The target was an anti-sigma factor antagonist: MELSSKTEDQVRIVTVKDTRIDAAVAIEFKDAMRAATDDGPDLVVLDLAAVGFIDSSGLGAIVAAMKHLAPQRKLALAGLTPPVDKVFRLTRMDSVFSLYPTLDDARSALAT

The starting binder was an antibody Fv: VH: QVQLKQSDAELVKPGASVKISCKASGYTSEAEEMHWVKQKPEQGLDWIGYINTESGITKYNEKFKDKVTLTADKSSSTASMHLNSLTSEDSAVYFCKRAYFSLHYWGQGTTLTVSS VL: DILMTQSHKFMSTSVGDRVSITCKASQDIFFGLAWYQQKPGRSPKVLIYSATSRYTGVPDRFTGSGSGTDFTLTISNVQSEDLTDYFCQQGLSGPLTFGVGTKLELK

Predicted complex (target, then binder):
Amino acid sequence: MELSSKTEDQVRIVTVKDTRIDAAVAIEFKDAMRAATDDGPDLVVLDLAAVGFIDSSGLGAIVAAMKHLAPQRKLALAGLTPPVDKVFRLTRMDSVFSLYPTLDDARSALAT
Amino acid sequence: QVQLKQSDAELVKPGASVKISCKASGYTSEAEEMHWVKQKPEQGLDWIGYINTESGITKYNEKFKDKVTLTADKSSSTASMHLNSLTSEDSAVYFCKRAYFSLHYWGQGTTLTVSS
Amino acid sequence: DILMTQSHKFMSTSVGDRVSITCKASQDIFFGLAWYQQKPGRSPKVLIYSATSRYTGVPDRFTGSGSGTDFTLTISNVQSEDLTDYFCQQGLSGPLTFGVGTKLELK
Repeated sequence: MELSSKTEDQVRIVTVKDTRIDAAVAIEFKDAMRAATDDGPDLVVLDLAAVGFIDSSGLGAIVAAMKHLAPQRKLALAGLTPPVDKVFRLTRMDSVFSLYPTLDDARSALAT
Repeated sequence: QVQLKQSDAELVKPGASVKISCKASGYTSEAEEMHWVKQKPEQGLDWIGYINTESGITKYNEKFKDKVTLTADKSSSTASMHLNSLTSEDSAVYFCKRAYFSLHYWGQGTTLTVSS
Repeated sequence: DILMTQSHKFMSTSVGDRVSITCKASQDIFFGLAWYQQKPGRSPKVLIYSATSRYTGVPDRFTGSGSGTDFTLTISNVQSEDLTDYFCQQGLSGPLTFGVGTKLELK
């Protein structure tokens, strides 16, 4: 599981490099997210544009990352591909997370 | 830009049926669920249910399942709510609403008045 | 069903003040809460989604906070156009449910 991160204009952007977040990598993803967000600004965006698949363990790992950052830090998600977006909609997790079609949309929404 | 345009206000008699429509325009996306909400004067909002406009699958709030039928016509981008056996308790403003990611869209509302 | 409780139907304030409107969920909904503003005769307008995220075009004087069961909408520097109704809604579990609303009035 490979993540990259950078900080732009008081937002930490974490990019998932792998195409899957599933049971095989869920623990590694949680650890990598924690490392990528151990410090930094209050706003964190997870860029999922490369991710084509998540299962219940992958979703649980993203929820765990959100819970670890809360309440002080906000986790937003950007670039959800159609299969991943469907998982969030079917589980109603689209009500829980701030979701943006693209990273640029997230930047525009958070750049105040 | 998504717009949701609802049908005009209705004045109907008890025991009748009515159809309230919601036409979507300016679509940019894969938004599939059309939700319906009831608001009685000076009361809160009640979620009625939704229809998936692609598959036709519906979900109803149990308190409305015998009152309401939701349908959708993909070719006209129109969702409809059918209310049967109307009583004065059905007098309300009815809204359609839709979400695409964190974007939320509401219709203008349709006032239903059930009166003798 | 998840009950959404807004404990105050009415709150009085003055232009320029800070006011906080509360909403309590009967069970844990994480961040799955939205705040709506509704003016008379109009459809609801989303202010806050995912408990803390301001909707596009909403002034920064509107702030959502909280998670789990306890949520707050704070309006700093209240303007005259803010003197209207506010509802919370949970979006996590069907049936989706709303608070009864809080009407913000001029003191």

All structures and outcomes here were computed, and none was tested experimentally.

The first design was L:F30L/L:G94E (H: and L: mark the heavy and light chains, each numbered sequentially; target residues have no prefix). L:Phe30 in CDR-L1 had rested against Met66, Lys67 and Val96, while L:Gly94 in CDR-L3 had no steady partner. The design outperformed the start in silico and became the baseline. The leucine traded Lys67 for Met93, and the glutamate formed a salt bridge with Arg92. Either greasy packing or charge pairing could have been responsible.

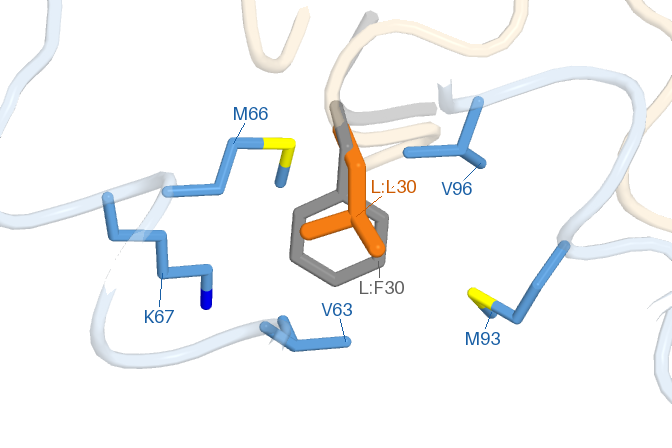
L:F30L beside Met66, Met93 and Val96, with the old side chain gray, the new one orange and the target blue. In every panel, a dashed line is a polar contact in that particular model; the discussion ignores those that don't recur across predictions.

In H:E33S/L:G91N, the CDR-H1 glutamate had paired with Arg92, and the glycine backbone had hydrogen-bonded to Ser95. This design underperformed badly. The asparagine made backbone bonds to Arg92 and Ser95, but the serine found no partner and L:Leu92 lost Arg92. The missing salt bridge was a plausible cause.

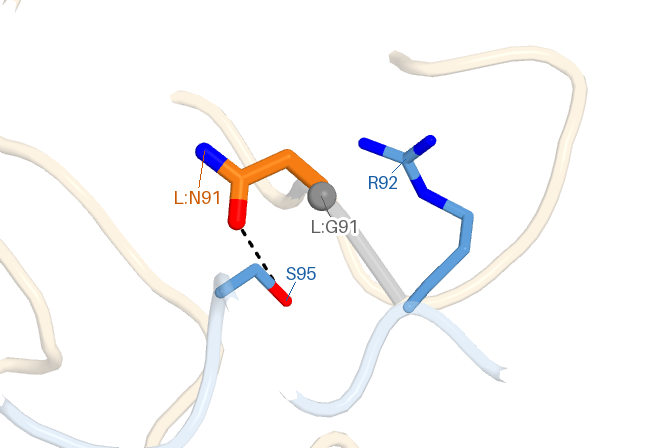
L:G91N beside Arg92 and Ser95.

H:E32K/H:F101P/L:F31Y/L:G32L changed a glutamate paired with Arg89, a CDR-H3 phenylalanine lying on Leu99, Tyr100 and Pro101, another on Met66, Ala70 and Val96, and a glycine grazing Ser95 and Val96. It fell far below the baseline, with no reliable placement on the target. Charge reversal, a lost aromatic ring or crowding could each have contributed.

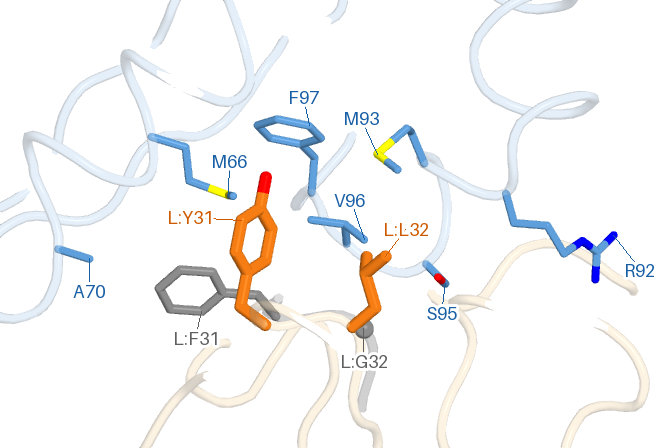
L:F31Y/L:G32L superimposed on the baseline pose, near Met66, Ala70, Ser95 and Val96.

Next came H:A99K/L:T52S/L:S53Y/L:L92G. The alanine had no steady contact, and the leucine leaned on Arg92. In CDR-L2, the threonine hydrogen-bonded to Lys74, and the serine to Lys74 and Ser98. The design outperformed the baseline and replaced it. L:Tyr53 spread across Met66, Lys74, Leu75 and Ser98 and bonded to the Leu75 backbone, while H:Lys99 reached the Asp94 backbone. L:Ser52 kept Lys74, and the L:Gly92 backbone bonded to Ser95. The tyrosine's broad footprint was an attractive explanation, though not an isolated one.

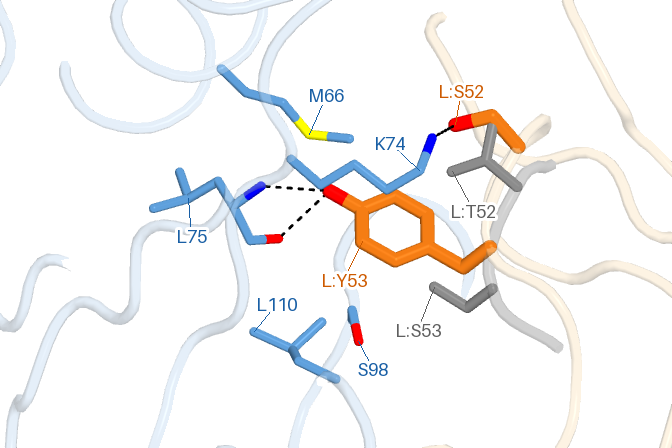
L:S53Y/L:T52S beside Met66, Lys74, Leu75 and Ser98.

Before H:F101M/L:L33Q, the phenylalanine covered Leu80, Asp85, Leu99, Tyr100 and Pro101, and the leucine only brushed Ser95. The result underperformed severely and yielded no trustworthy complex. Flexible methionine may have replaced the flat ring poorly, or glutamine may have disturbed the support beneath CDR-L1.

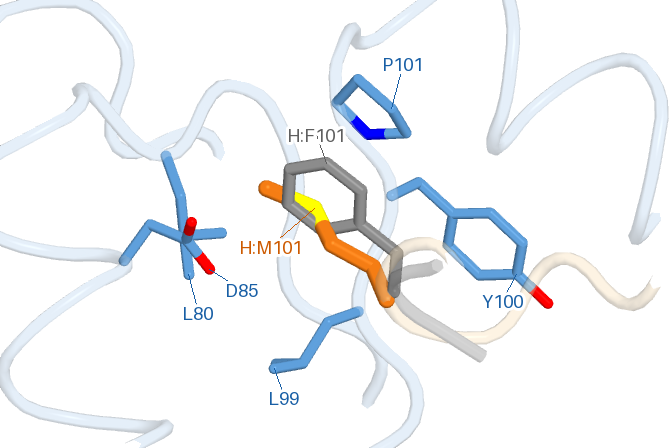
H:F101M beside Leu99, Tyr100 and Pro101.

H:S102T/L:Y53E altered a serine that bonded to the Leu99 backbone and touched Tyr100, along with the tyrosine lying over Met66, Lys74, Leu75 and Ser98. It underperformed by a wide margin. The threonine kept only Tyr100, and the glutamate merely skimmed Lys74 and Ser98. Losing backbone bonds at both sites probably hurt.

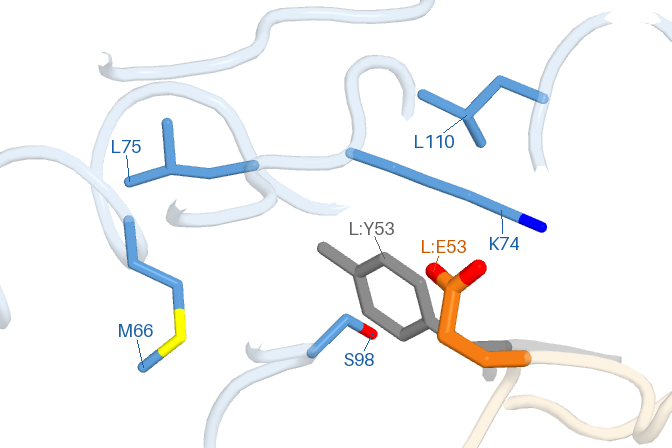
L:Y53E beside Met66, Lys74, Leu75 and Ser98.

In L:L30F/L:F31D, the leucine had contacted Val63, Met93 and Val96, and the phenylalanine Met66, Lys67, Ala70 and Val96. This pair greatly underperformed, and its position on the target was uncertain. Since the start had accommodated L:Phe30, suspicion fell on the aspartate, a charge facing a largely nonpolar patch.

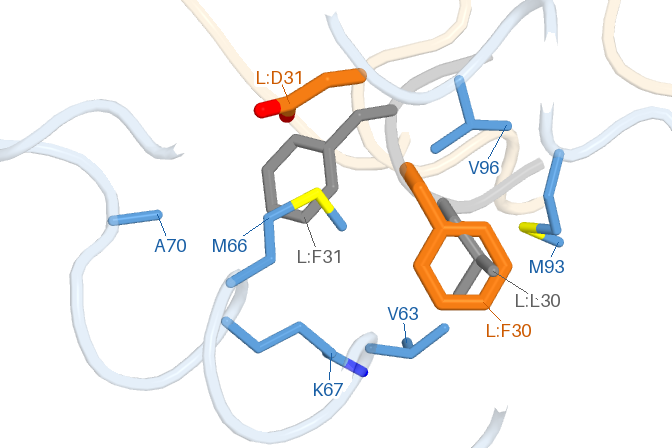
L:L30F/L:F31D near Met66, Met93 and Val96.

L:S52G/L:G92L replaced a serine bonded to Lys74 and a glycine whose backbone bonded to Ser95. It outperformed the baseline, and both substitutions were carried forward. L:Gly52 held Lys74 through its backbone, and the restored leucine lay against Arg92 while keeping the Ser95 bond. Added packing with no partner lost may explain the gain.

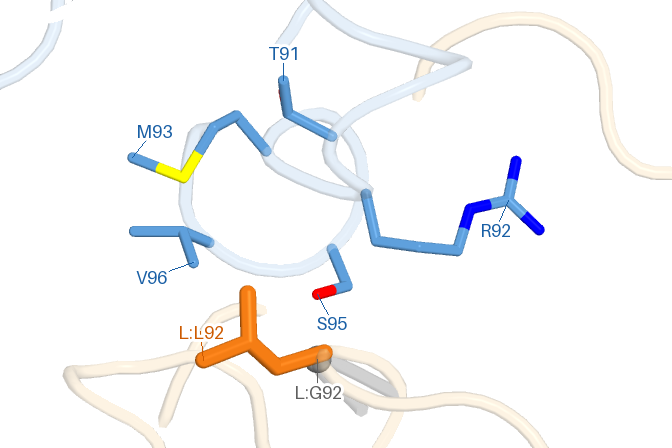
L:G92L beside Arg92 and Ser95.

H:F101Y/H:S102W returned to CDR-H3, where the phenylalanine sat on Leu99, Tyr100 and Pro101, and the serine bonded to Leu99 and touched Tyr100. The design roughly matched the baseline, which stayed. Tyrosine preserved the ring's contacts. Tryptophan kept the backbone-to-backbone bond with Leu99 and reached Pro101, Asp105 and Ala109, perhaps offsetting the loss of serine's side-chain bond.

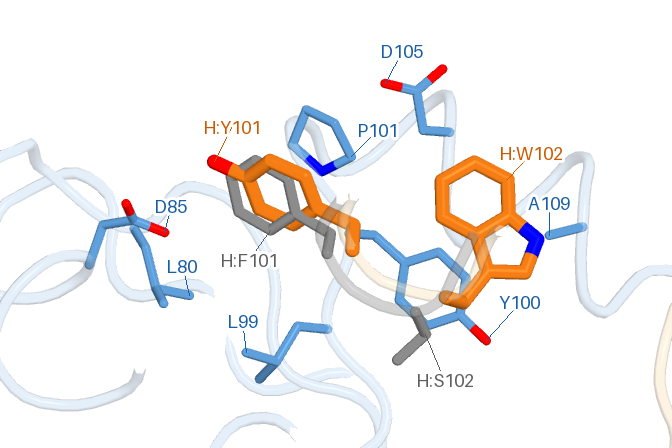
H:F101Y/H:S102W beside Leu99, Tyr100, Pro101, Asp105 and Ala109.

H:K99A/L:Y53N exchanged a lysine now paired with Asp94 and a tyrosine whose reach now included Leu110. It underperformed sharply. Alanine made no lasting contact, and asparagine offered only a hydrogen bond to Ser98. The salt bridge, the aromatic cover or both apparently mattered.

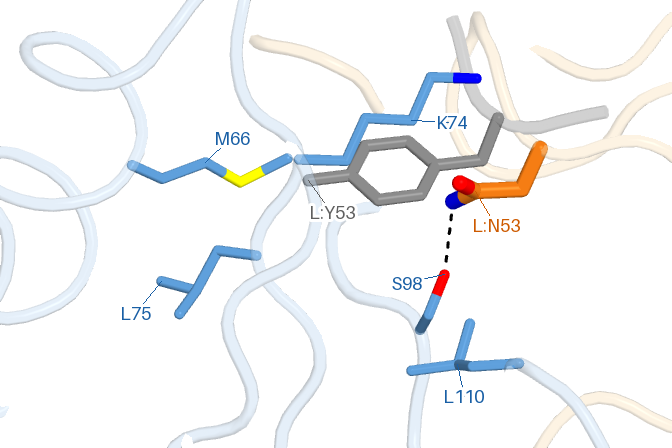
L:Y53N beside Met66, Lys74, Leu75, Ser98 and Leu110.

H:F101W/L:Y53K changed the ring over Leu99, Tyr100 and Pro101 and the ring over Met66, Lys74, Leu75, Ser98 and Leu110. Again the design underperformed heavily. Tryptophan retained the phenylalanine's partners, but lysine hardly engaged the target, and neighboring bonds to Ser98 and Lys74 vanished. That pointed toward the lysine, without clearing the tryptophan.

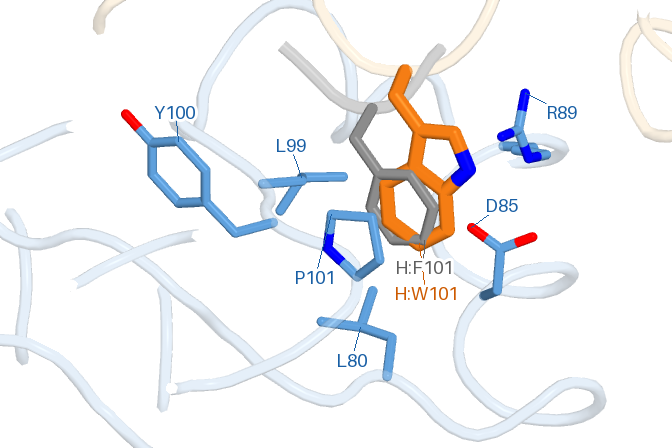
H:F101W beside Leu99, Tyr100 and Pro101.

H:Y50G/L:G32R involved two marginal contacts, the CDR-H2 tyrosine with Arg92 and the glycine with Ser95 and Val96. It underperformed drastically, and no dependable binding mode emerged. Such light contacts did not explain this, although arginine, like leucine earlier, may have been too large for the glycine's space.

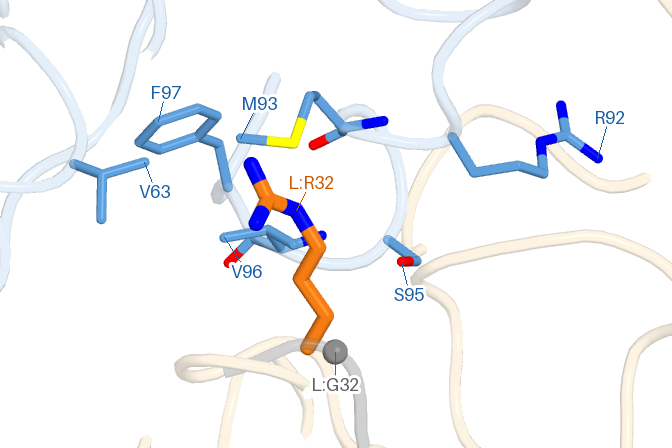
L:G32R superimposed on the baseline pose, near Ser95 and Val96.

In H:L103F/L:F31L, the CDR-H3 leucine had touched Tyr100, and the phenylalanine had spanned Met66, Lys67, Ala70 and Val96. The design underperformed, though less steeply. H:Phe103 added Pro101, but L:Leu31 kept only Met66, which L:Tyr53 lost. Leucine was probably too small to cover this patch.

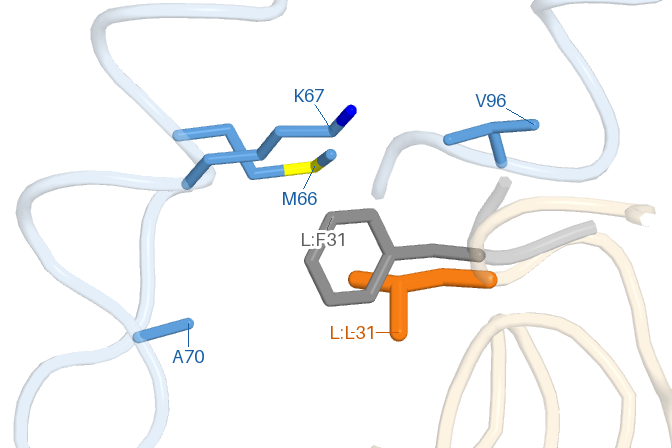
L:F31L beside Met66, Lys67, Ala70 and Val96.

H:Y50K/H:N52D/H:F101I/L:L92I replaced residues lightly touching Arg92 and Arg89, respectively, the ring over Leu99, Tyr100 and Pro101, and the leucine contacting Arg92 and Ser95. It strongly underperformed the baseline. The lysine brought positive charge near Arg92, and the aspartate found no partner. H:Ile101 lost Tyr100, L:Ile92 shifted to Met93, and H:Ser102 lost its backbone-to-backbone bond with Leu99. Repulsion and a loosened CDR-H3 were both plausible causes.

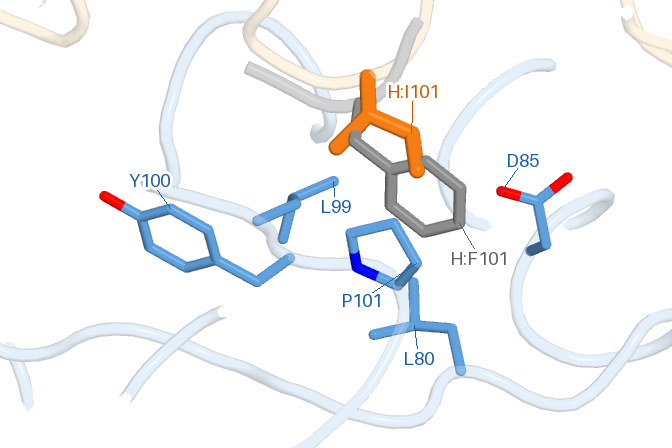
H:F101I beside Leu99, Tyr100 and Pro101.

In L:L30I/L:Y49W/L:S50K/L:G52Y, the leucine had touched Met93 and Val96, and the framework tyrosine had bonded to Ser98 and Tyr100. The serine had bonded to the backbone of Ser95, Val96 and Phe97, and the glycine to Lys74. This design underperformed markedly. Isoleucine kept its partners, lysine bonded to the Asp94, Ser95 and Phe97 backbone, and the new tyrosine reached Ala70, Pro71 and Arg73. However, tryptophan scarcely met Tyr100, and H:Glu33 lost Arg92. The added bulk may have shifted the binder.

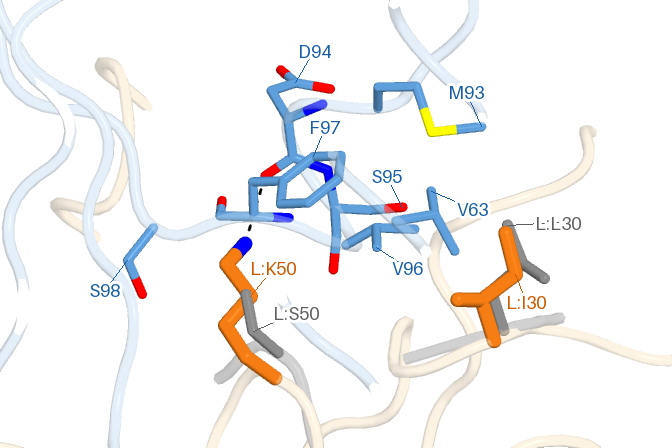
L:S50K/L:L30I beside Met93, Asp94, Ser95, Val96 and Phe97.

The best design was therefore the baseline established by L:S52G/L:G92L: VH: QVQLKQSDAELVKPGASVKISCKASGYTSEAEEMHWVKQKPEQGLDWIGYINTESGITKYNEKFKDKVTLTADKSSSTASMHLNSLTSEDSAVYFCKRKYFSLHYWGQGTTLTVSS VL: DILMTQSHKFMSTSVGDRVSITCKASQDILFGLAWYQQKPGRSPKVLIYSAGYRYTGVPDRFTGSGSGTDFTLTISNVQSEDLTDYFCQQGLSEPLTFGVGTKLELK

It differed from the start by H:A99K/L:F30L/L:T52G/L:S53Y/L:G94E, far outperformed it in silico, and had a confidently predicted interface.

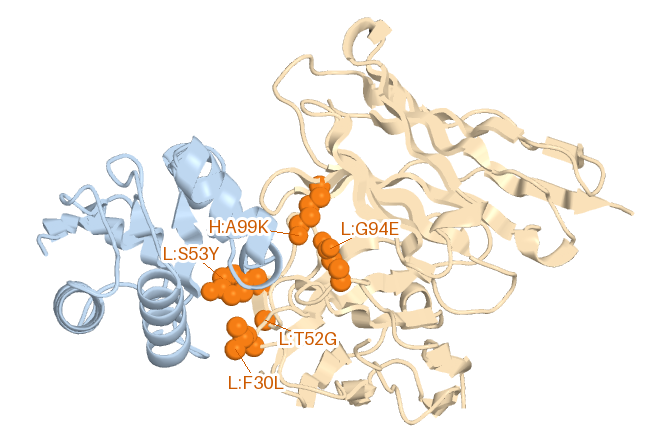
The final complex, with the target pale blue, the binder pale orange and the side chains changed from the start as orange spheres.

Although substitutions always came in groups, the predictions favored a consistent pattern. They favored aromatic cover from L:Phe31 over Met66 and Val96, L:Tyr53 over Lys74, Leu75 and Ser98, and phenylalanine or perhaps tyrosine at H:101 over Leu99 to Pro101. Leucines suited L:30 and L:92. Charges worked best as complements, with H:Glu33 and L:Glu94 at Arg92 and H:Lys99 at Asp94. Hydrogen bonds from L:Tyr49, L:Ser50, L:Gly91 and H:Ser102 followed the stretch from Ser95 to Tyr100. The predictions disfavored designs that removed those rings, put positive charge beside Arg92, enlarged L:Gly32, or crowded L:49, L:50 and L:52 together.